The target is a DUF3194 domain-containing protein from the TACK group.

Target sequence: METVEDIGLPELTSEQIEELCSVAEEAARKHVLSKVSPKRIESLNISVETEGTKPVTITVDVEVSLSPIMKNFNVEKLADEAVKEAFSSVEKYLRELKCQSEK

Starting antibody Fv, with heavy chain (HC) and light chain (LC) each numbered sequentially: VH: QVQLVESGGGVVQPGRSLRLSCAASGFTFSRYDMHWVRQAPGKGLEWVAVMSSYDGKTDYVDSVKGRFTISRDNSKNTLYLQMNRLRAEDTAVYYCARQTPETLLIDYLFYVSYIDVWGQGTTVTVSS VL: DIQMTQSPSSLSASVGDRVTITCRASQGISYYLGWYQQKPGKAPKRLIYAALALASGVPSRFSGSGSGTEFTLTISSVQPEDFVTYYCLQQDSTPYTFGGGTKVEIK

The predicted pose of the binder on its target:
Amino acid sequence: METVEDIGLPELTSEQIEELCSVAEEAARKHVLSKVSPKRIESLNISVETEGTKPVTITVDVEVSLSPIMKNFNVEKLADEAVKEAFSSVEKYLRELKCQSEK
Amino acid sequence: QVQLVESGGGVVQPGRSLRLSCAASGFTFSRYDMHWVRQAPGKGLEWVAVMSSYDGKTDYVDSVKGRFTISRDNSKNTLYLQMNRLRAEDTAVYYCARQTPETLLIDYLFYVSYIDVWGQGTTVTVSS
Amino acid sequence: DIQMTQSPSSLSASVGDRVTITCRASQGISYYLGWYQQKPGKAPKRLIYAALALASGVPSRFSGSGSGTEFTLTISSVQPEDFVTYYCLQQDSTPYTFGGGTKVEIK
């Protein structure tokens, strides 16, 4: 029987949860803008939601709409990459918090 | 608000076909895996099929393989279930269900995706 | 295919009782287990996801525990609206499979 272990984070404050959401959103936005010029973006909506209080869950959604001139561009792949970048930044933030709390 | 509305149910004879529709609203339909789940009268829930949002991969419960086809039209925000060669045991309420994108449980650094929203169902009755 | 054995199939309780419902998976499914509530004539509603996480808007009297093969839904103090049917669902691998359900009845 295999279990996933609690990583030992202290309970996050509402300020830390807000900062976590900002970290996720900024990473996703940065990724999209690194791949596509702002002039080619018709809309970019990034939604970061948290739920619960032990465990806390975080969900990231990225919606991108590009200019018709970009019709050969894989928008779904871009959105997926942006979500992965957001989660990577969230993980880094959480590991840094764990390090600080263990001093 | 997130909403799923099924339609296309009815009474049909064994061996006939029926196509169910599920109209989605309030979310970016193309980003979500979608499921069909059914419930025979007086019985428990049975998962029927899934279509992945990313690559269009599908899977089915064994009892419907080769007879049912799940499909989607992202331009119409609609999920479909084509049901061919219907049998009496296919009689059920059919639910459309949405599966969340990957969600991180931060306490465990664990990623999960789960069914979070259900439609109200559409009834299929297969009888002679 | 992963079989989910849910027990009991029914139980009787009085308002305020602690209720415990269990699901056992035929193989390890880590935390990929959800709990759903279904009122008569209605669609299922999520209660618990990832075995442990309380869904938004669900009363805190509901909790989930377990991992691997054994999982528990607990209602710490059952209320009149809780006398309905509950299902577990494994989402580790397709085909996804439900437990057989537990009907919670008023004593």

Every structure and every change in binding described here comes from computational prediction, with nothing measured at the bench.

The first candidate carries HC Thr100His, Glu102Pro and Tyr108His, all in CDR-H3, and its predicted binding is stronger than that of the starting design. HC Thr100 has no stable contact, whereas histidine reaches Thr59 on a target strand. Proline at 102, like the glutamate before it, only grazes target Thr59 and Phe87, and histidine at 108 keeps the tyrosine's contacts with target Val4, Glu5 and Asp6. Nearby, HC Thr103 gains a hydrogen bond to the backbone of target Ile58, although a few packing contacts are lost. The added contact and a stiffer loop may both help, but we cannot divide the credit. All three mutations enter the running best.

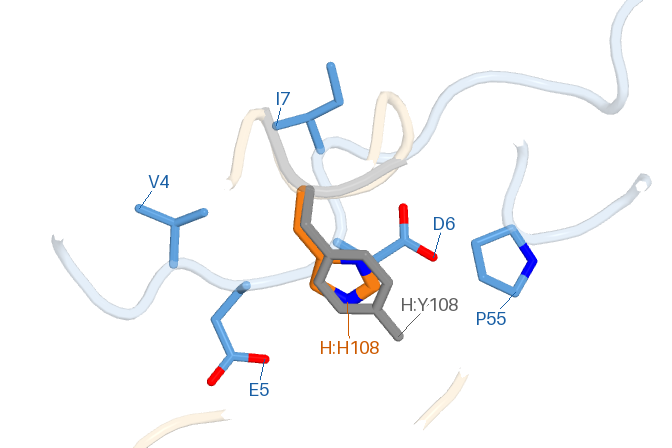
HC Tyr108His beside target Val4, Glu5 and Asp6, with the old side chain in gray, the new one in orange and target residues in blue. Here and below, any dashes link polar atoms that lie close in one sampled model; only those that persist from model to model count as bonds in the text.

HC Asp107Met with Leu109Val scores below the running best. HC Asp107 sits close to the like charge of target Asp6, but it also forms a salt bridge with target Lys54 and a hydrogen bond to the backbone of Val56. Methionine can do neither and lies against target Leu9 instead. At 109, the shorter valine keeps target Ile7 and Glu91 and adds a backbone bond to Glu5, but no longer reaches Leu94 or Arg95 on the helix. The lost contacts seem to outweigh any relief from repulsion, and neither mutation is kept.

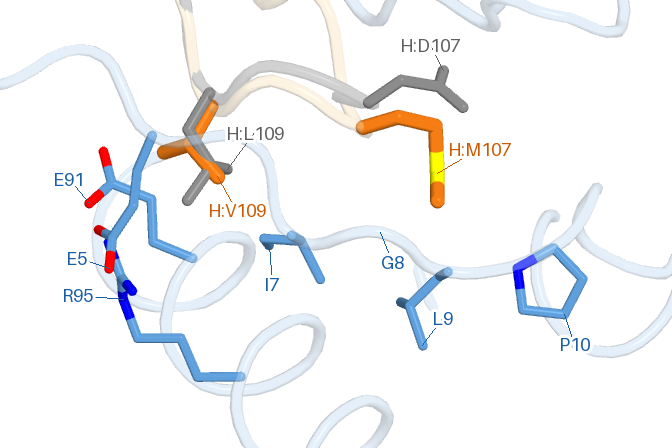
HC Asp107Met and Leu109Val with target Ile7, Leu9, Glu91 and Arg95.

Next, HC Leu109Phe is paired with LC Tyr49Asp, and predicted binding is much weaker. Phenylalanine touches the same target residues as leucine, so the clearer change is in the LC framework. There Tyr49 both rests against and hydrogen-bonds to target Glu51 and Thr57, while aspartate holds neither. It is shorter and would bring a negative charge toward a glutamate, which makes it the likelier culprit. The salt bridge from HC Asp107 to target Lys54 also disappears, and the pair is dropped.

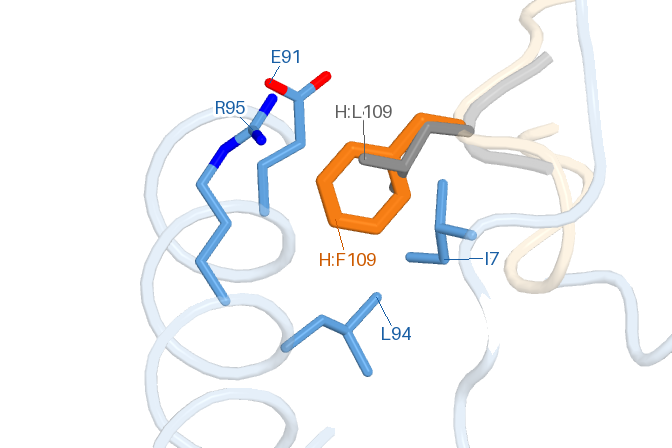
HC Leu109Phe with target Ile7, Glu91, Leu94 and Arg95.

The combination of HC Ile106Pro, His108Gly and Leu109Phe is predicted to be severely damaging. No reliable complex emerges, so we can reason only from what is removed. HC Ile106 nestles among target Leu12, Val56, Ile58 and Leu94, and its backbone hydrogen-bonds to Val56. Proline has no amide hydrogen and suits such strand-like pairing poorly, while glycine at 108 gives up the side chain that meets target Val4 to Asp6. Either could unseat the loop. The running best stands.

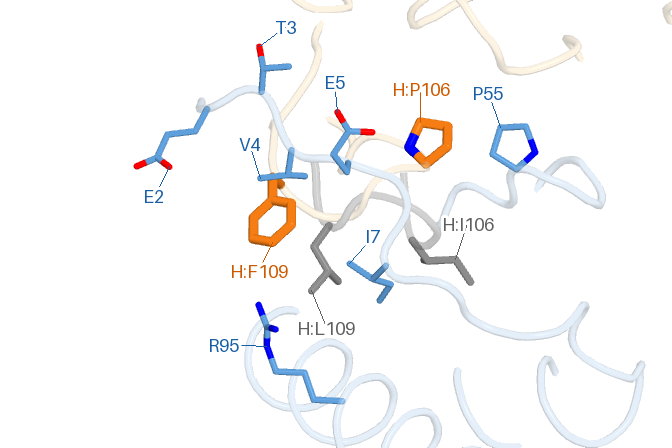
HC Ile106Pro and Leu109Phe, laid onto the earlier design's pose, with target Val4, Ile7, Pro55 and Arg95.

HC Ile106Arg and Leu109Glu, together with LC Tyr49Phe, score far below the running best. Again the prediction cannot place the antibody with any certainty. Two hydrophobic side chains that meet target Leu94 have become charged, and burying a charge is costly. Phenylalanine at LC 49 also lacks the hydroxyl for bonding to target Glu51 and Thr57. Any of these could contribute, and all are discarded.

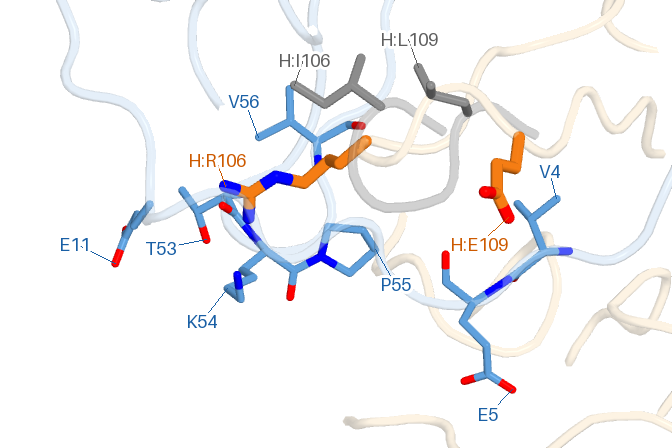
HC Ile106Arg and Leu109Glu, superimposed on the earlier design's pose, with target Val4, Lys54, Pro55 and Val56.

HC Leu109Ile with LC Leu52Trp is predicted to weaken binding greatly. Isoleucine keeps target Ile7, Glu91 and Leu94 but loses Arg95. Tryptophan, in CDR-L2, touches target Pro55 as leucine does. Around them, HC Leu105 loses its own contact with that proline, and HC Asp107 loses its salt bridge to target Lys54. The bulky ring may disturb this target loop, though the contacts do not fully explain so large a drop. We keep both leucines.

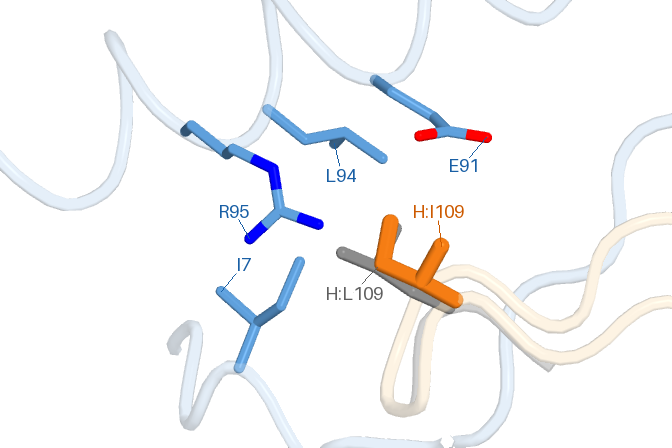
HC Leu109Ile with target Ile7, Glu91, Leu94 and Arg95.

With HC Phe110Met and LC Ala53Pro, predicted binding is weaker. Phenylalanine lies against Glu2 and Thr3 near the target's N-terminus, and methionine moves to Val4. Proline makes firmer contact than alanine with target Pro55 and Thr57, and HC Arg31 gains a salt bridge to target Asp80. These contacts offer no clear reason for the decline, and the candidate is set aside.

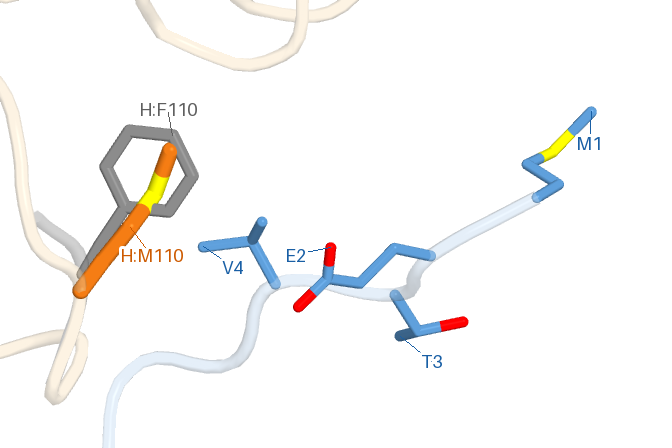
HC Phe110Met with target Met1 to Val4.

HC Tyr54Ser with Tyr111Arg is predicted to strengthen binding. In CDR-H2, Tyr54 has no lasting contact in the running best, whereas serine settles against target Glu76 and makes a backbone hydrogen bond to Asn74. At 111, arginine gives up target Met1 but keeps Phe87, adds a hydrogen bond to Ser88, and turns the hydrogen bond with Glu91 into a salt bridge. A long, positive side chain suits a helix face with an aromatic ring beside an acid. HC Ser30 also gains a hydrogen bond to target Glu76. Both sites plausibly contribute, and both mutations join the running best.

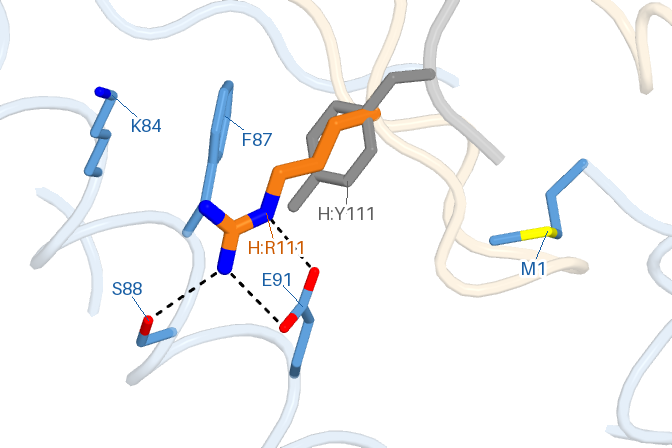
HC Tyr111Arg with target Phe87, Ser88 and Glu91.

The pair HC Ile106Leu and LC Tyr31Phe is predicted to be tolerated, with no real change. Leucine loses target Leu20 but preserves the backbone bond to Val56 and the packing with Val56, Ile58 and Leu94. In CDR-L1, phenylalanine covers target Val4 as tyrosine does, suggesting that the hydroxyl adds little. With nothing gained, the running best is unchanged.

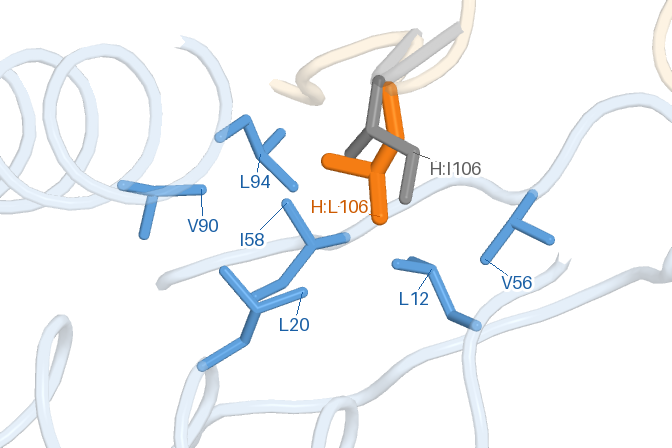
HC Ile106Leu with target Leu20, Val56, Ile58 and Leu94.

HC Leu109Arg with LC Ser30Asn scores below the running best. Arginine forfeits leucine's packing with target Ile7, Glu91, Leu94 and Arg95, and puts a positive charge near that of Arg95. Next door, HC Asp107 loses its backbone bond to target Ile7. LC Asn30 merely brushes target Val4, where serine bonds to the backbone of Glu2. Lost packing and charge repulsion at 109 are the likelier explanation, and neither mutation is carried forward.

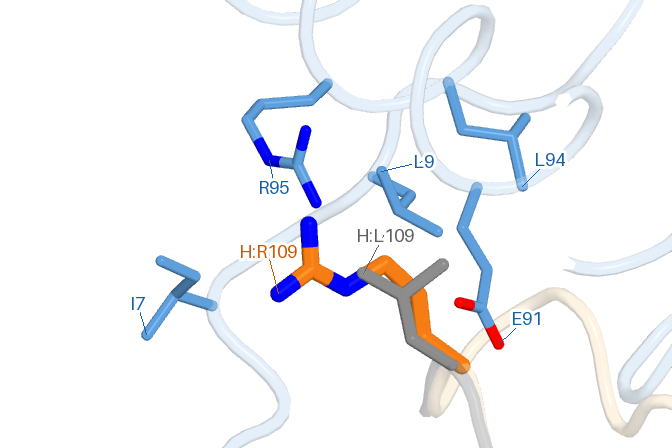
HC Leu109Arg with target Ile7, Glu91, Leu94 and Arg95.

Predicted binding is also weaker for HC Pro102Tyr with Arg111Pro. By now HC Pro102 sits against target Val83 and Phe87, and tyrosine keeps both contacts. Proline at 111, however, replaces none of arginine's interactions with target Phe87, Ser88 and Glu91, which probably accounts for much of the loss. HC Ser54 lets go of target Asn74 and Glu76 as well. The running best stays.

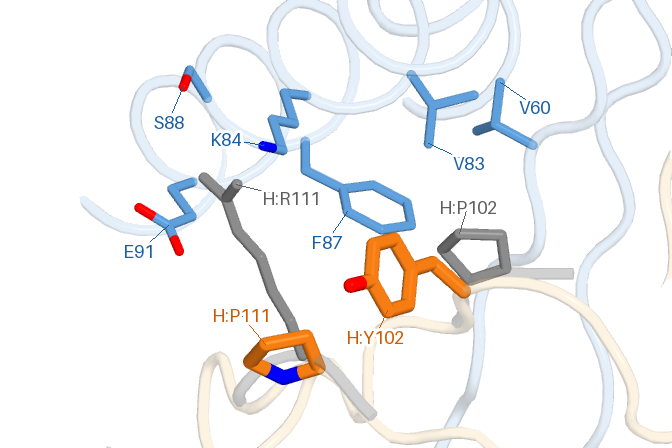
HC Pro102Tyr and Arg111Pro with target Val83, Phe87, Ser88 and Glu91.

LC Ser30Thr with Leu54Pro leaves predicted binding about level. Threonine loses the hydrogen bond to the backbone of target Glu2, proline gives up a faint contact with target Glu51, and LC Leu52 slips off target Pro55. These contacts appear to contribute little, but the mutations bring no benefit and are not kept.

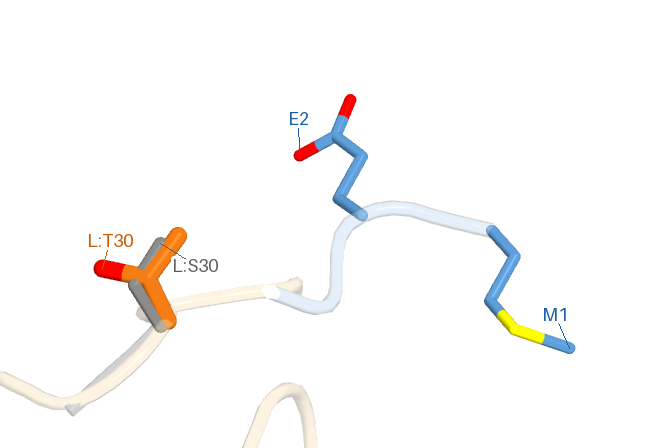
LC Ser30Thr with target Met1 and Glu2.

HC Thr103Phe with Asp107Glu is predicted to be damaging. Phenylalanine lies across target Thr57 and Thr59 but cannot make threonine's hydrogen bond to Thr59, and HC His100 loses its contact there too. Glutamate keeps the backbone bond to target Ile7 and bonds to the backbone of Val56, yet the salt bridge to Lys54 is gone. Preserving a charge need not preserve its geometry. Either lost polar contact could matter, and we retain the threonine and aspartate.

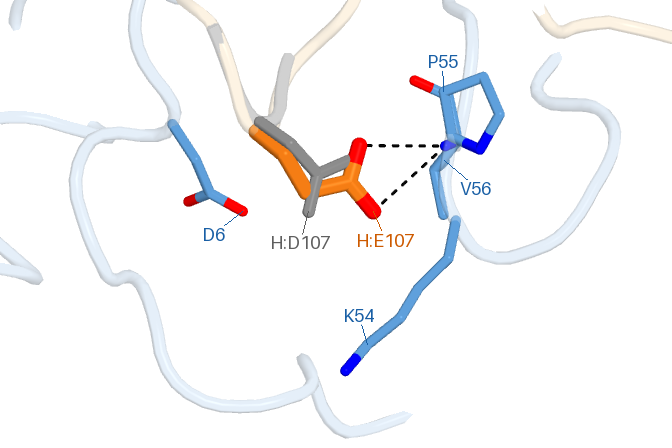
HC Asp107Glu with target Asp6, Lys54, Pro55 and Val56.

LC Ser30Lys with Ser56Thr scores about even with the running best. Lysine drops serine's bond to target Glu2 and finds no stable partner, despite the acidic residues in that segment. Threonine keeps the backbone hydrogen bond to target Glu51 and adds another bond to it. The effects may be small or may cancel, and neither mutation is adopted.

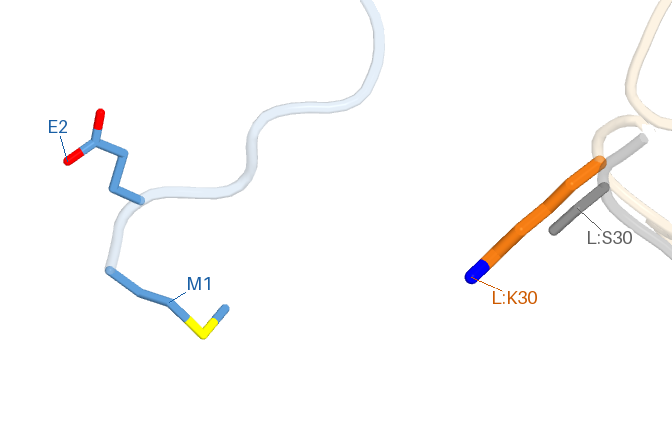
LC Ser30Lys with target Met1 and Glu2.

HC Tyr114His with LC Tyr31Leu is predicted to be advantageous. Neither residue at HC 114 makes a lasting target contact, and LC Leu31 meets target Val4 just as tyrosine does. The gains lie elsewhere: LC Ser67, in the framework, now touches target Thr3 and hydrogen-bonds to the backbone of Val4, while HC Leu105 contacts target Thr57. Perhaps the smaller leucine lets the target's N-terminal segment approach the LC, although an indirect effect of His114 is also possible. Both mutations pass into the running best.

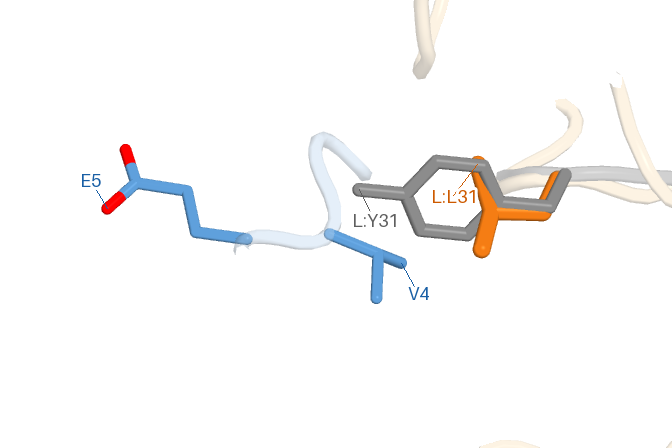
LC Tyr31Leu with target Val4 and Glu5.

For HC Pro102Ser with Thr103Leu, predicted binding is far weaker. Serine loses proline's snug contact with target Val83 and Phe87. Leucine abandons target Thr57 and Thr59, pairs its backbone with Ile58, and reaches Phe87 and Val90, which is normally the job of HC Leu104. The pose shifts, with HC Leu104 moving to target Pro55, and HC Arg31 and Ser54 both losing their bonds to target Asp80. The loop seems to have slid along the strand, so the small polar threonine and the rigid proline may help hold it in register. Both stay.

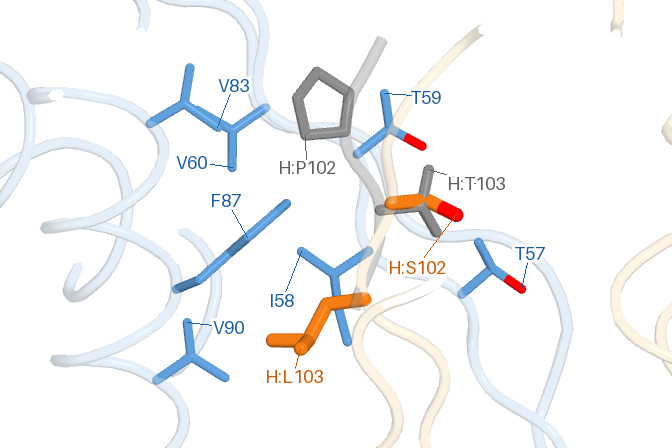
HC Pro102Ser and Thr103Leu with target Thr57, Ile58, Thr59, Val83, Phe87 and Val90.

HC Ser54Asp with Leu104Pro is predicted to weaken binding sharply, and no trustworthy arrangement of the complex is found. HC Leu104 pairs its backbone with target Ile58 and fits among Ile58, Phe87, Val90 and Glu91. Proline would probably disrupt both roles. Aspartate at 54 would meanwhile face target Glu76 and Asp80, acids that serine contacts without repulsion. Both mutations are plausible liabilities and are left behind.

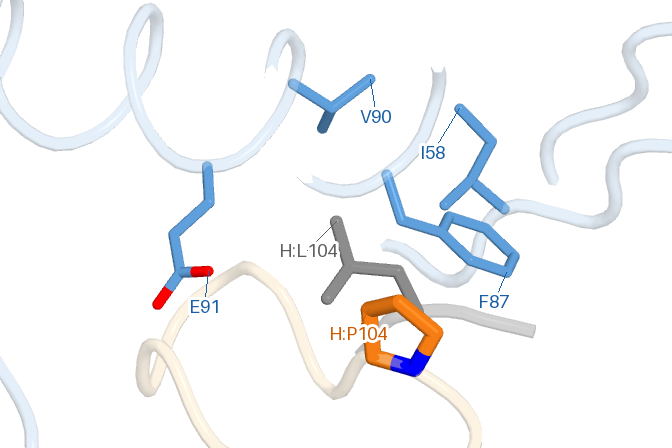
HC Leu104Pro with target Ile58, Phe87, Val90 and Glu91.

HC Ile106Phe with LC Ser30Arg and Ser56Arg is predicted to be tolerated, scoring about the same as the running best. Phenylalanine keeps isoleucine's contacts and adds target Leu12, so the pocket seems to have room for a ring. LC Arg30 lies along target Glu2 and Val4, and LC Arg56 trades a backbone hydrogen bond to target Glu51 for a salt bridge. The added contacts bring no net predicted gain, and the running best is retained.

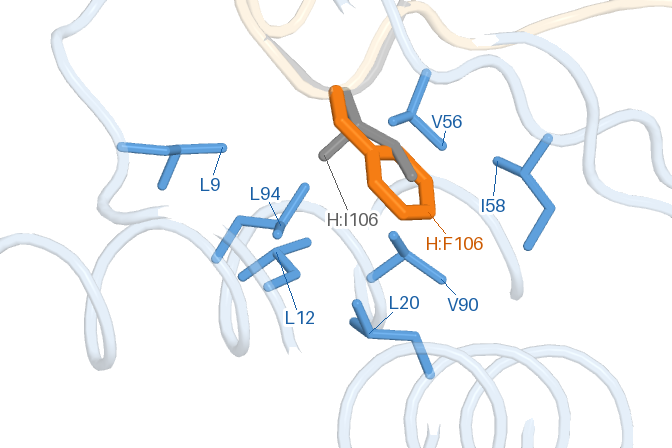
HC Ile106Phe with target Leu12, Leu20, Val56, Ile58 and Leu94.

The best design overall therefore carries HC Tyr54Ser, Thr100His, Glu102Pro, Tyr108His, Tyr111Arg and Tyr114His, plus LC Tyr31Leu. Its interface is modelled with confidence, and its predicted binding is much stronger than that of the starting design.

Final sequence: VH: QVQLVESGGGVVQPGRSLRLSCAASGFTFSRYDMHWVRQAPGKGLEWVAVMSSSDGKTDYVDSVKGRFTISRDNSKNTLYLQMNRLRAEDTAVYYCARQHPPTLLIDHLFRVSHIDVWGQGTTVTVSS VL: DIQMTQSPSSLSASVGDRVTITCRASQGISLYLGWYQQKPGKAPKRLIYAALALASGVPSRFSGSGSGTEFTLTISSVQPEDFVTYYCLQQDSTPYTFGGGTKVEIK

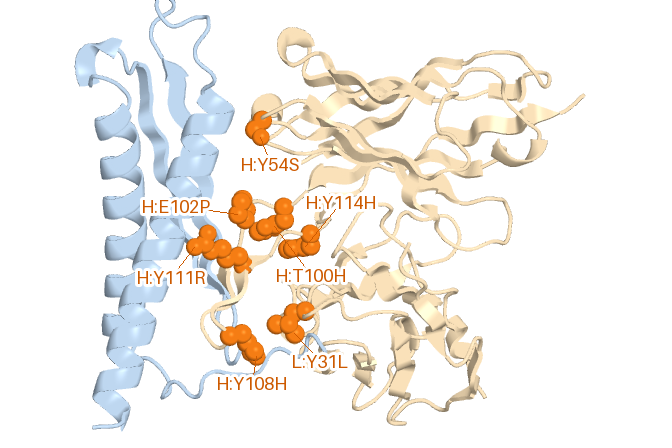
The whole final complex, with the target in pale blue, the antibody in pale orange and side chains that differ from the start as orange spheres.

For this target, the predictions favor a CDR-H3 that pairs its backbone with target Ile58, Val56 and Ile7 while tucking hydrophobic side chains between strand and helix. Leucine suits HC 104, against target Phe87 and Val90. HC 106 needs a sizeable hydrophobic residue near target Val56, Ile58 and Leu94, with isoleucine, leucine and phenylalanine all accommodated. At HC 109, every candidate that replaces leucine scores lower, though always with other mutations present.

Around that core, the favored residues are proline at HC 102 against target Val83 and Phe87, threonine at HC 103 for target Thr59, aspartate at HC 107 for target Lys54, and arginine at HC 111 for target Glu91. The acidic patch of target Asp61, Glu76 and Asp80 is met by HC Arg31 and by small polar serines at HC 30 and 54. On the LC, Tyr49 bonds to target Glu51 and Thr57, and a nonpolar side chain at 31 covers target Val4, while positions 30 and 56 appear permissive.

The predictions argue against proline at HC 104, 106 or 111, charges at HC 106 or 109, and large hydrophobic residues at HC 103. They also caution against acids at HC 54 or LC 49 and extra bulk at LC 52. Because the mutations come in groups, each of these preferences is an inference.